# Shaping a minibinder around a rice thioredoxin domain

The surface this binder covers is made mostly of loops, where a tryptophan and a proline lie among polar and charged side chains. It belongs to the thioredoxin domain of protein disulfide isomerase-like 1-5 from rice (Oryza sativa subsp. japonica).

Target sequence: LLEGTLPPYFRSEPVPEEKGPIEKVVGRTFDSSVLESPQNVFLEVHAPWCVDCEAISKNVEKLAKHFNDLGQTNLKFARIDASVNEHPKLQINNYPTLLLYPAQDKSNPIKLSKKSNLKDMAKFVKEKLQ

Starting minibinder, 79 residues: GLHFLSKSIQKKIEKVMKKFEKVIAEQKDDPDLRSHFSKVLKKLEEAIDEEDPEKVIKYYKIMELAIEQQKERKAAAAQ

Folding the sequences together gives this model.
């Protein structure tokens, strides 16, 4: 009866096949990759018109490497381009926005300060994983 | 100015800048988005002053994308 297509009013990029240390999340995978993931998810929300996002993304990459080097398997790093991906539970207009979705409480993501240095951000994330 | 670029490209950039200024003004209820768009316009103006065609093209394309998405959002709201 239903043909299984997404409603046209929620924009999404095609589901990516790429596999890297930071997962590219799209509108169609936000539920499975973020909200339904058994892991804690560190999500960077960015857009093309965000002049400052390149510098922040480099810091997020360093943070991801740090936790991967520690062997932290219950933490996933992800990014989503909000200009081309929409989701009802992701309503962000200020970029970048850095969110930590705790594995046990995906309804209350924690917003991190984009002004925090890498050391303080790593400390904060580590505290929230427990 | 834009004198370091062909006249055809100058006209395209000037047209897109005017459209983008309108898009910025339309963001009255979204100050964060307005701030991002205003920064893009400022960066384009800086790139023009520096006569840096790669930066000009970069910010021009970002402005085109924002204009197109604003058009799509307005069309969706009218339905």
């Amino acid at each position: 009866l239903l043909e299984g297509t997404l409603p046209p009013y929620f924009r999404s990029e095609p589901v990516p096949e790429e596999k890297g240390p930071i997962e590219k999340v799209v509108g169609r995978t936000f539920d499975s990759s973020v909200l339904e993931s058994p892991q804690n998810v560190f999500l960077e929300v960015h857009a093309p018109w965000c002049v400052d996002c390149e510098a922040i993304s480099k810091n997020v990459e360093k943070l991801a490497k740090h936790f991967n080097d520690l062997g932290q398997t219950n933490l996933k790093f992800a990014r989503i381009d909000a200009s081309v991906n929409e989701h009802p539970k992701l309503q962000i207009n200020n970029y970048p926005t850095l969110l930590l979705y705790p594995a046990q409480d995906k309804s209350n993501p924690i917003k991190l300060s984009k002004k925090s240095n890498l050391k303080d951000m790593a400390k904060f994330v580590k505290e929230k994983l427990q | 100015g834009l004198h370091f670029l062909s006249k055809s490209i100058q006209k395209k950039i000037e047209k897109v800048m005017k459209k983008f200024e309108k898009v910025i003004a339309e963001q009255k209820d979204d100050p964060d988005l307005r701030s991002h768009f205003s920064k893009v316009l400022k960066k384009l103006e800086e790139a023009i002053d520096e006569e840096d065609p790669e930066k000009v093209i970069k910010y021009y394309k970002i402005m085109e994308l924002a204009i197109e998405q604003q058009k799509e959002r307005k069309a969706a709201a009218a339905q």

All structures and binding outcomes here are computed rather than measured.

Two binder helices meet the target's W49. Helix 2 surrounds it with L33, H36, F37 and V40, and helix 3 with I62, L65, A66 and Q69. Farther out, the binder's K39 and E72 form salt bridges with target D52 and R11, respectively.

Each round makes swaps in the parent, the best design so far. Residues belong to the binder unless marked as the target's.

## Round 1

Problem: Do F37L and V40R impair predicted binding to the target?

Solution: Yes, severely, and the parent stays. Both original side chains rest against target W49, whereas the variant has no reliable placement. Leucine gives up an aromatic ring and arginine brings charge into a nonpolar contact, so either could be responsible.

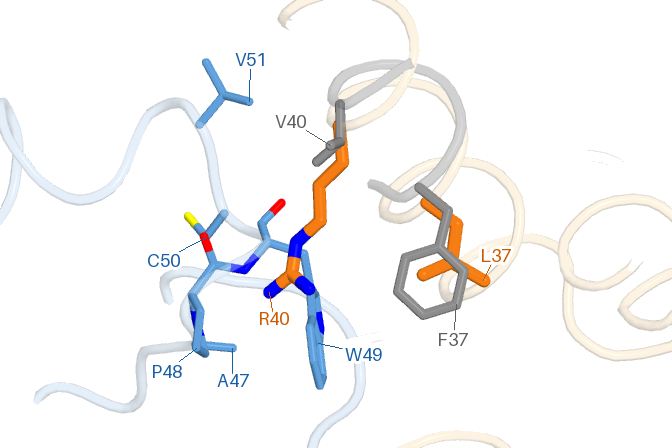
F37L and V40R on the parent's pose near target P48, W49 and V51, with old side chains gray, new ones orange and target residues blue. Here and below, any dashes link polar atoms that lie close in one sampled model; some don't hold up in repeat predictions, and the text doesn't count them.

## Round 2

Problem: Are K39P and Q69R expected to increase affinity?

Solution: No, a large decrease is expected. In the parent, K39 pairs with target D52, while Q69 touches target W49 and hydrogen bonds to the backbone of target S83. No dependable complex emerges after the swaps. Proline may distort helix 2, and arginine may be repelled by target R11.

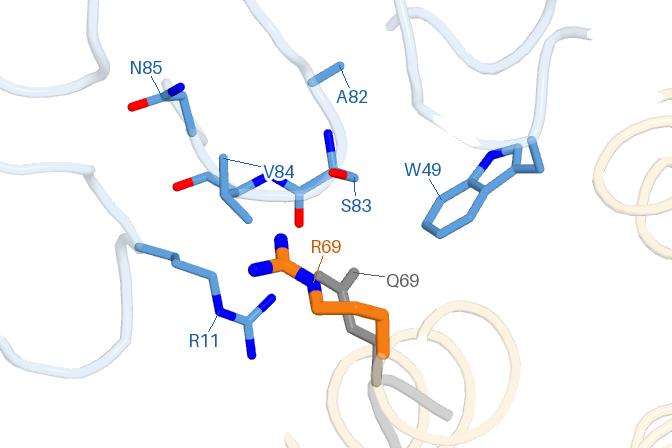
Q69R on the parent's pose, beside target R11, W49 and S83.

## Round 3

Problem: What verdict describes the predicted binding consequence of L33V with V40I?

Solution: Decline, and a steep one. L33 and V40 both lie against target W49, and the variant's position on the target is uncertain. The swaps stay hydrophobic, which suggests that side-chain shape matters on helix 2, although valine's weaker helix preference could also contribute.

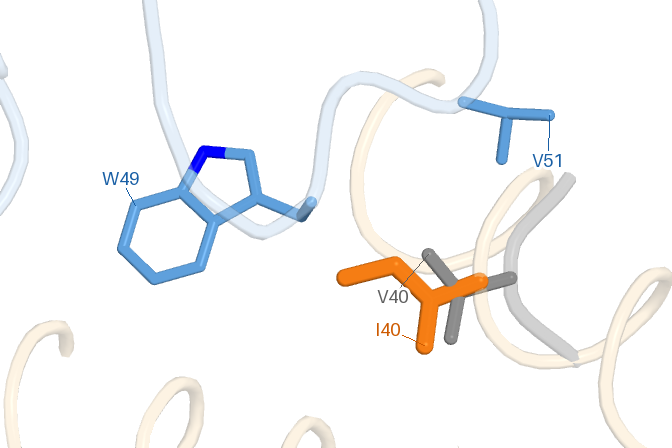
V40I on the parent's pose, beside target W49 and V51.

## Round 4

Problem: How do K39E and V40E alter the modelled interaction?

Solution: It is greatly diminished, leaving no trustworthy bound arrangement. Glutamate at 39 would face the like charge of target D52, lysine's former partner. At 40 it would put an acid where valine meets target W49. Both are plausible penalties.

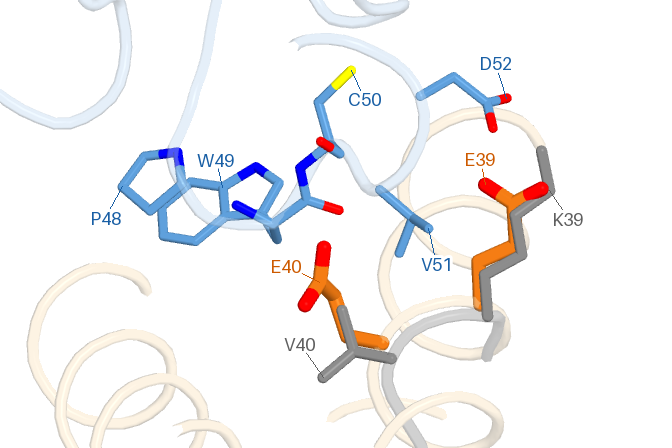
K39E and V40E on the parent's pose, near target W49, V51 and D52.

## Round 5

Problem: Do A66S and E72R reduce the binder's predicted affinity?

Solution: Yes, they reduce it sharply, and the variant cannot be placed with confidence. Serine adds a hydroxyl where A66 sits against target W49, and arginine reverses the charge that pairs with target R11. Burying a polar group, opposing two positive charges, or both may explain the loss.

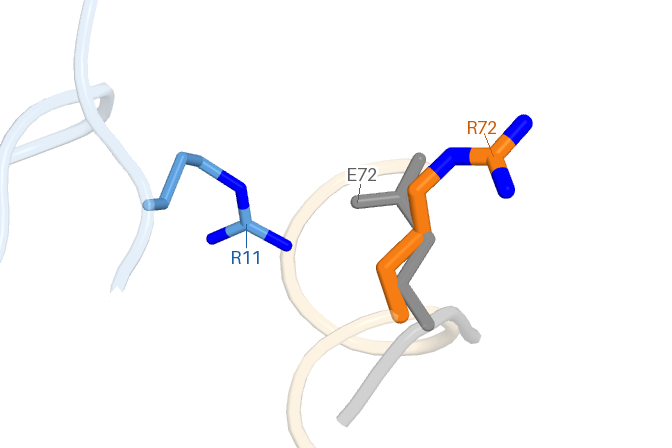
E72R on the parent's pose, beside target R11.

## Round 6

Problem: Do F37V and Q69Y impair computed binding?

Solution: Yes, it is badly impaired. F37 and Q69 reach target W49 from different helices, and Q69 also bonds to the backbone of target S83. Valine may leave a hollow where the phenyl ring sits, but without a credible complex the effects of the two swaps cannot be separated.

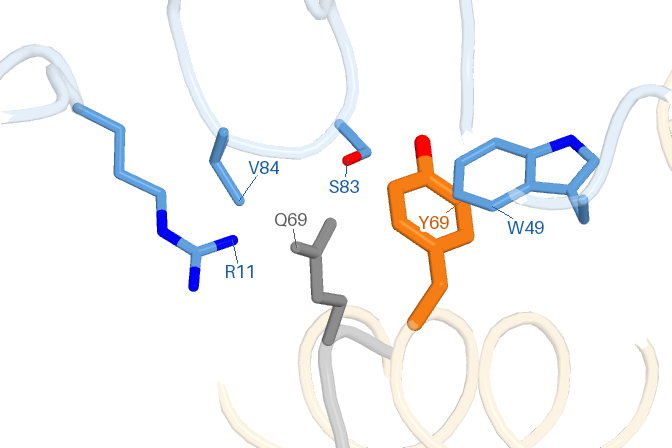
Q69Y with target R11, W49, S83 and V84.

## Round 7

Problem: Should we expect L33A and F37Y to increase affinity?

Solution: No, a large drop is expected. The binder adopts a different pose, with both positions leaving target W49 for target Y9. Shortening leucine and adding a hydroxyl to phenylalanine may spoil the original pocket, and the new contacts do not appear to compensate.

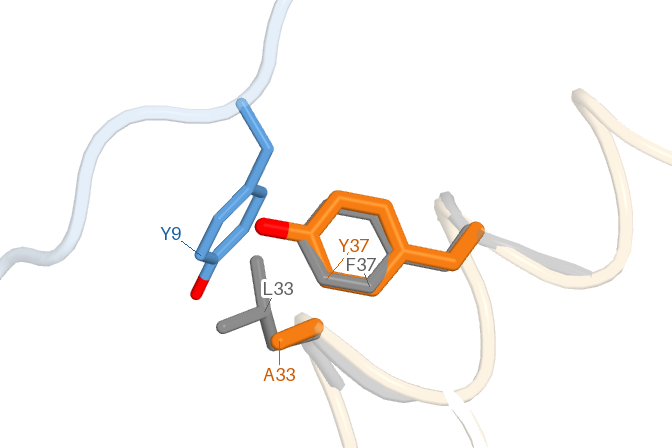
L33A and F37Y near target Y9, with the parent overlaid on the variant's pose.

## Round 8

Problem: What do V40A and E72D mean for predicted binding?

Solution: Decline. The loss is large, and no clear binding mode remains. Alanine offers target W49 less surface than valine, while aspartate keeps its charge but has less reach toward target R11. Keeping the chemistry may not be enough when side chains get shorter.

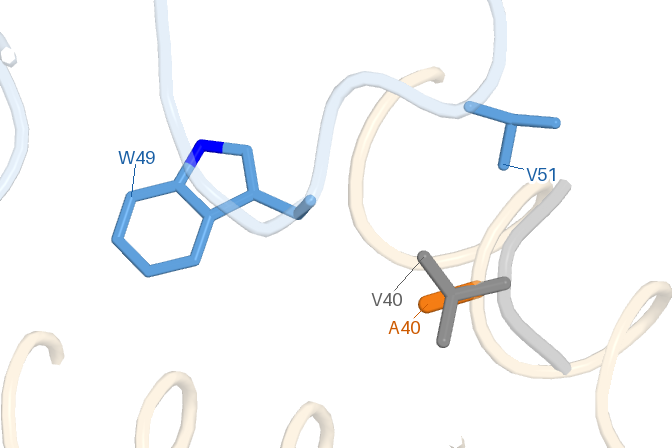
V40A on the parent's pose, beside target W49 and V51.

## Round 9

Problem: How do F37W and K39V change the computed interaction?

Solution: It is much weaker, so the starting design is still the parent. The variant finds no convincing seat on the target. Tryptophan may be too bulky for the place F37 occupies against target W49, and valine cannot reproduce K39's salt bridge to target D52.

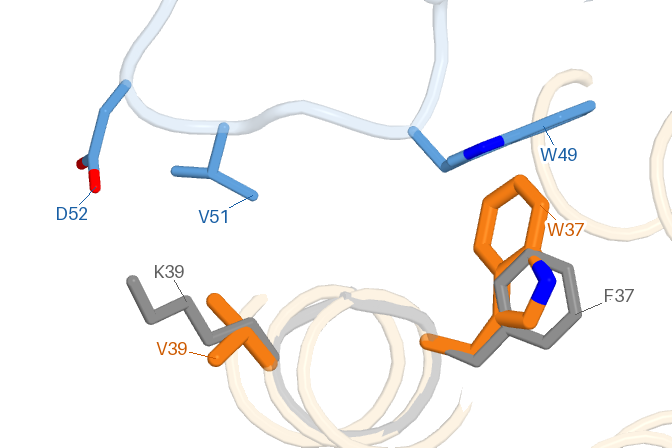
F37W and K39V on the parent's pose, near target W49, V51 and D52.

## Round 10

Problem: Do Q69Y and R73K reduce predicted affinity?

Solution: No, they raise it, and this variant becomes the parent. Y69 gives up glutamine's hydrogen bond to the backbone of target S83 but lies against both target W49 and S83. R73 sits close to the like charge of target R11, whereas K73 makes no lasting contact.

Aromatic packing and relief from repulsion could each help. Q69Y also appears in round 6, so F37V now looks the likelier cause of that loss.

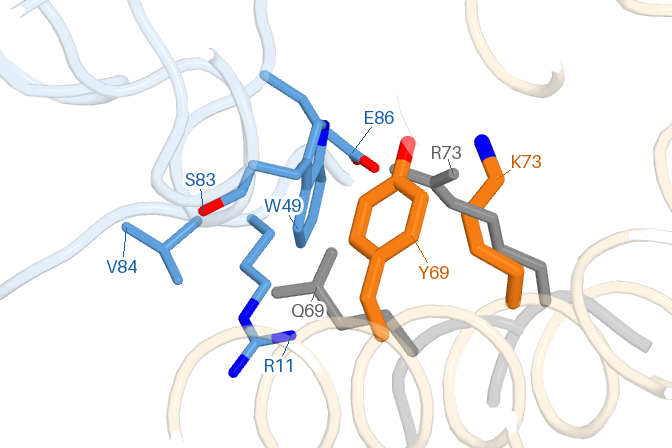
Q69Y and R73K with target R11, W49, S83 and E86.

## Round 11

Problem: Do D30T and D32N impair modelled binding?

Solution: No, they improve it, and both are carried forward in the new parent. In a binder loop, T30 loses D30's hydrogen bond and packing with target N93. On helix 2, N32 takes over both while keeping D32's contact with target N94. Elsewhere, K73 gains a salt bridge to target E86.

An amide can both donate and accept hydrogen bonds, which may suit these target asparagines, though neither swap is tested alone.

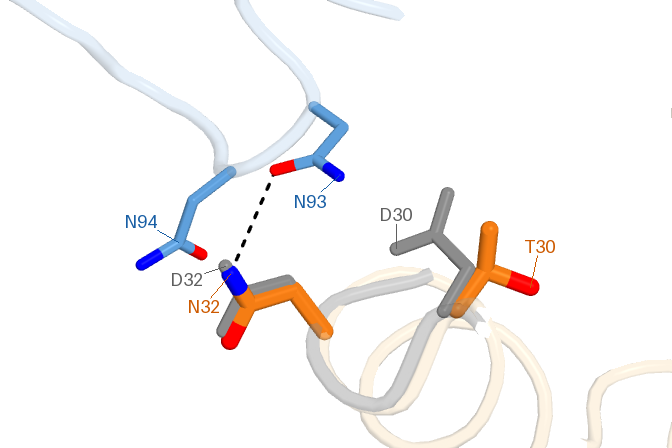
D30T and D32N with target N93 and N94.

## Round 12

Problem: Are H36Q and Q70M expected to raise affinity?

Solution: No, a decrease is expected, and the parent stays. H36 touches target W49 and Y95 and hydrogen bonds to target N94 and the backbone of target Y95. Q36 keeps only the tryptophan contact. Position 70 has no steady target partner before or after, so losing histidine's network is the likelier cause.

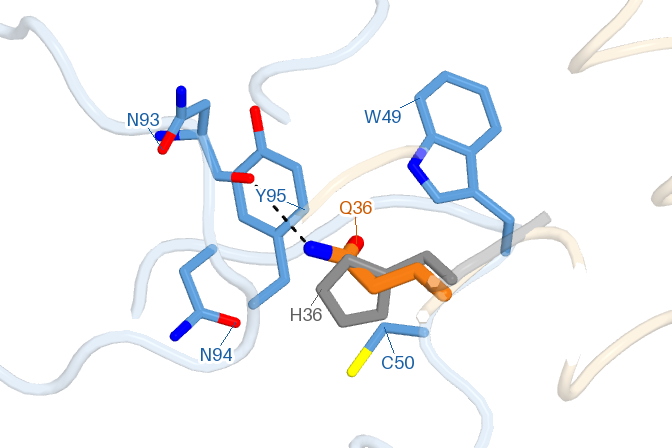
H36Q with target W49, N94 and Y95.

## Round 13

Problem: Which verdict sums up the predicted effect of I62S and Y69E on binding?

Solution: Decline, by a wide margin. I62 covers target P48 and W49, and Y69 covers target W49 and S83, but the variant has no reliable placement. A small polar residue and an acid probably strip too much nonpolar surface from helix 3.

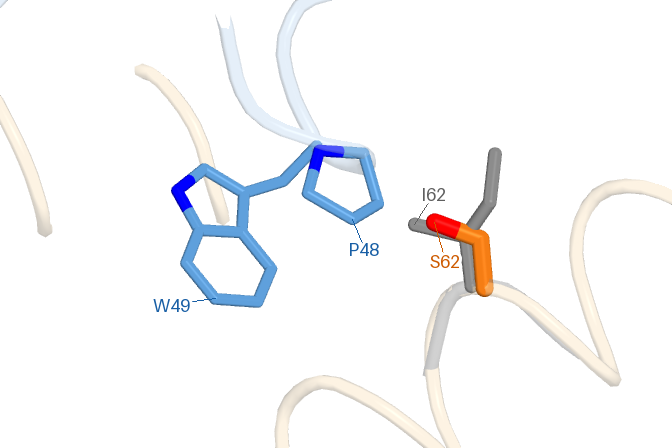
I62S on the parent's pose, beside target P48 and W49.

## Round 14

Problem: How do I62S and A66V alter the predicted interaction?

Solution: It is strongly diminished. S62 only grazes target P48 and loses isoleucine's contact with target W49. V66 still meets that tryptophan, as alanine does, so the extra bulk at 66 apparently cannot replace the packing lost at 62.

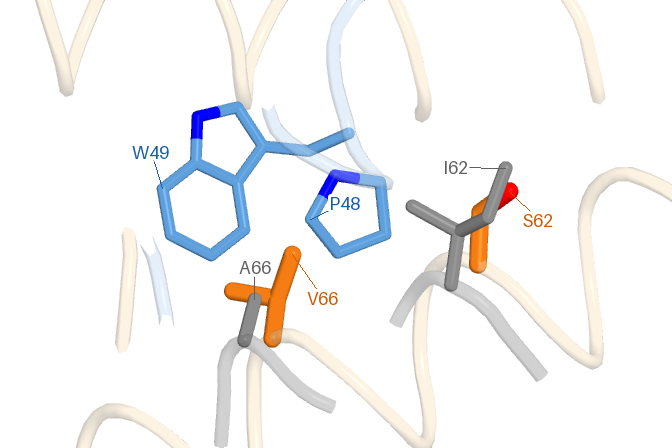
I62S and A66V with target P48 and W49.

## Round 15

Problem: Do H36Q and Y69E lower computed affinity?

Solution: Yes, greatly. Q36 keeps histidine's contacts with target W49 and Y95 but lacks the hydrogen bond to target N94. E69 still touches target W49 and gains a salt bridge to target R11, yet it leaves target S83, and K73 loses its bridge to target E86. The new charge pair seems a poor trade for these losses.

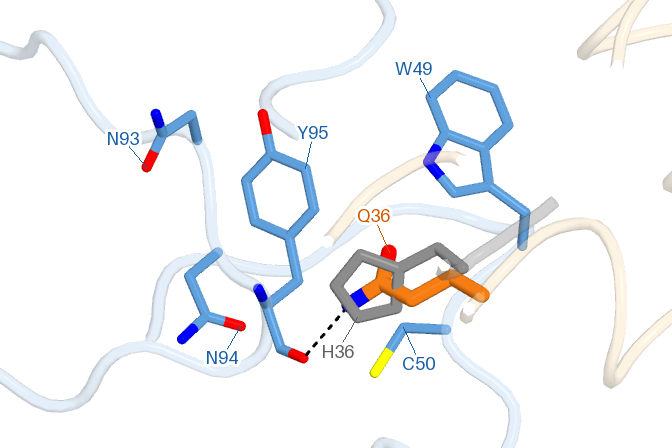
H36Q beside target W49, N94 and Y95.

## Round 16

Problem: Do H36Q and A66V impair predicted binding?

Solution: Yes, heavily. Q36 hydrogen bonds to target W49, target N94 and the backbone of target N93, but loses target Y95. V66 stays against the tryptophan, while L33 picks up target N93 and I62 parts from target P48. The fall exceeds that of round 12, suggesting that branched valine crowds the interface and shifts its neighbours.

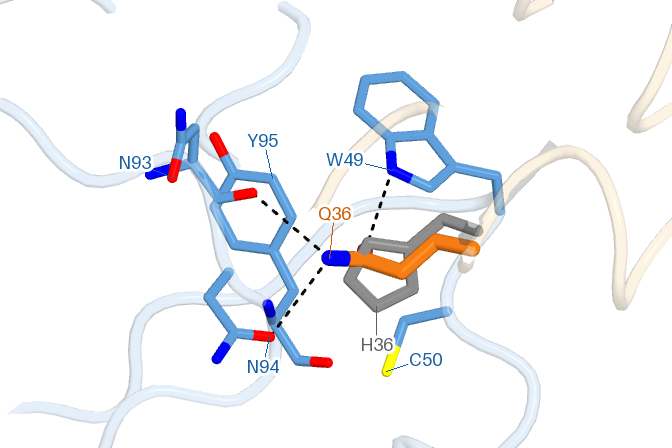
H36Q among target W49, N93, N94 and Y95.

## Round 17

Problem: Are I62S and K71R expected to increase affinity?

Solution: No, a decrease is expected, and the parent stays. S62 hydrogen bonds to the backbone of target P48 in place of isoleucine's packing against target P48 and W49. Neither residue at 71 holds a target contact, so the new bond is probably worth less than the nonpolar contact it replaces.

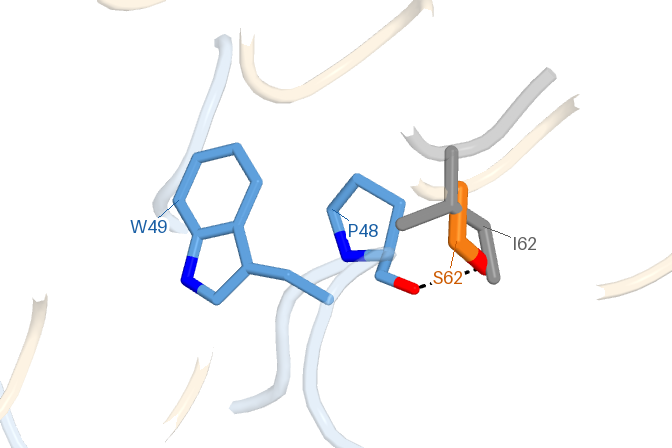
I62S with target P48 and W49.

## What this target wants from a binder

The best design is the one from round 11. It carries D30T, D32N, Q69Y and R73K, has a confidently modelled interface, and is predicted to bind far better than the start.

Final sequence: GLHFLSKSIQKKIEKVMKKFEKVIAEQKDTPNLRSHFSKVLKKLEEAIDEEDPEKVIKYYKIMELAIEYQKEKKAAAAQ

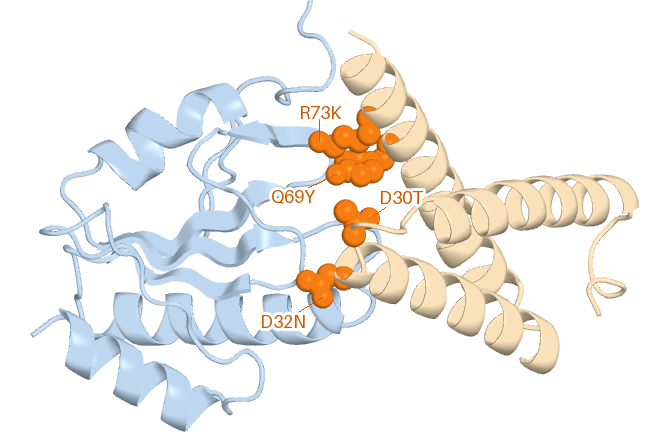
The whole final complex, with the target pale blue, the binder pale orange and side chains that differ from the start as orange spheres.

The predictions favor a closely fitted pocket around target W49: leucine at 33, phenylalanine at 37, valine at 40, isoleucine at 62, a small alanine at 66 and tyrosine at 69. I62 and L65 cover the neighbouring target P48, and K43 rests against target V51.

Beside the pocket, they favor histidine at 36, which links target W49, N94 and Y95, and a neutral amide at 32 facing target N93 and N94. At the rim, K58 and K73 pair with target E54 and E86. The starting salt bridges of K39 and E72 are absent from the final interface, so those pairs may be dispensable.

The predictions disfavor variants that resize the pocket residues at 33, 37, 40 or 66, put charge at 40 or 69, shrink 62 to serine, or replace histidine 36 with glutamine. Because every swap comes with a partner, these preferences are inferences. Together they point to preserving the fit around the tryptophan first, since an added hydrogen bond or salt bridge does not rescue any variant here that loses packing at 36 or 62, or the ring at 69.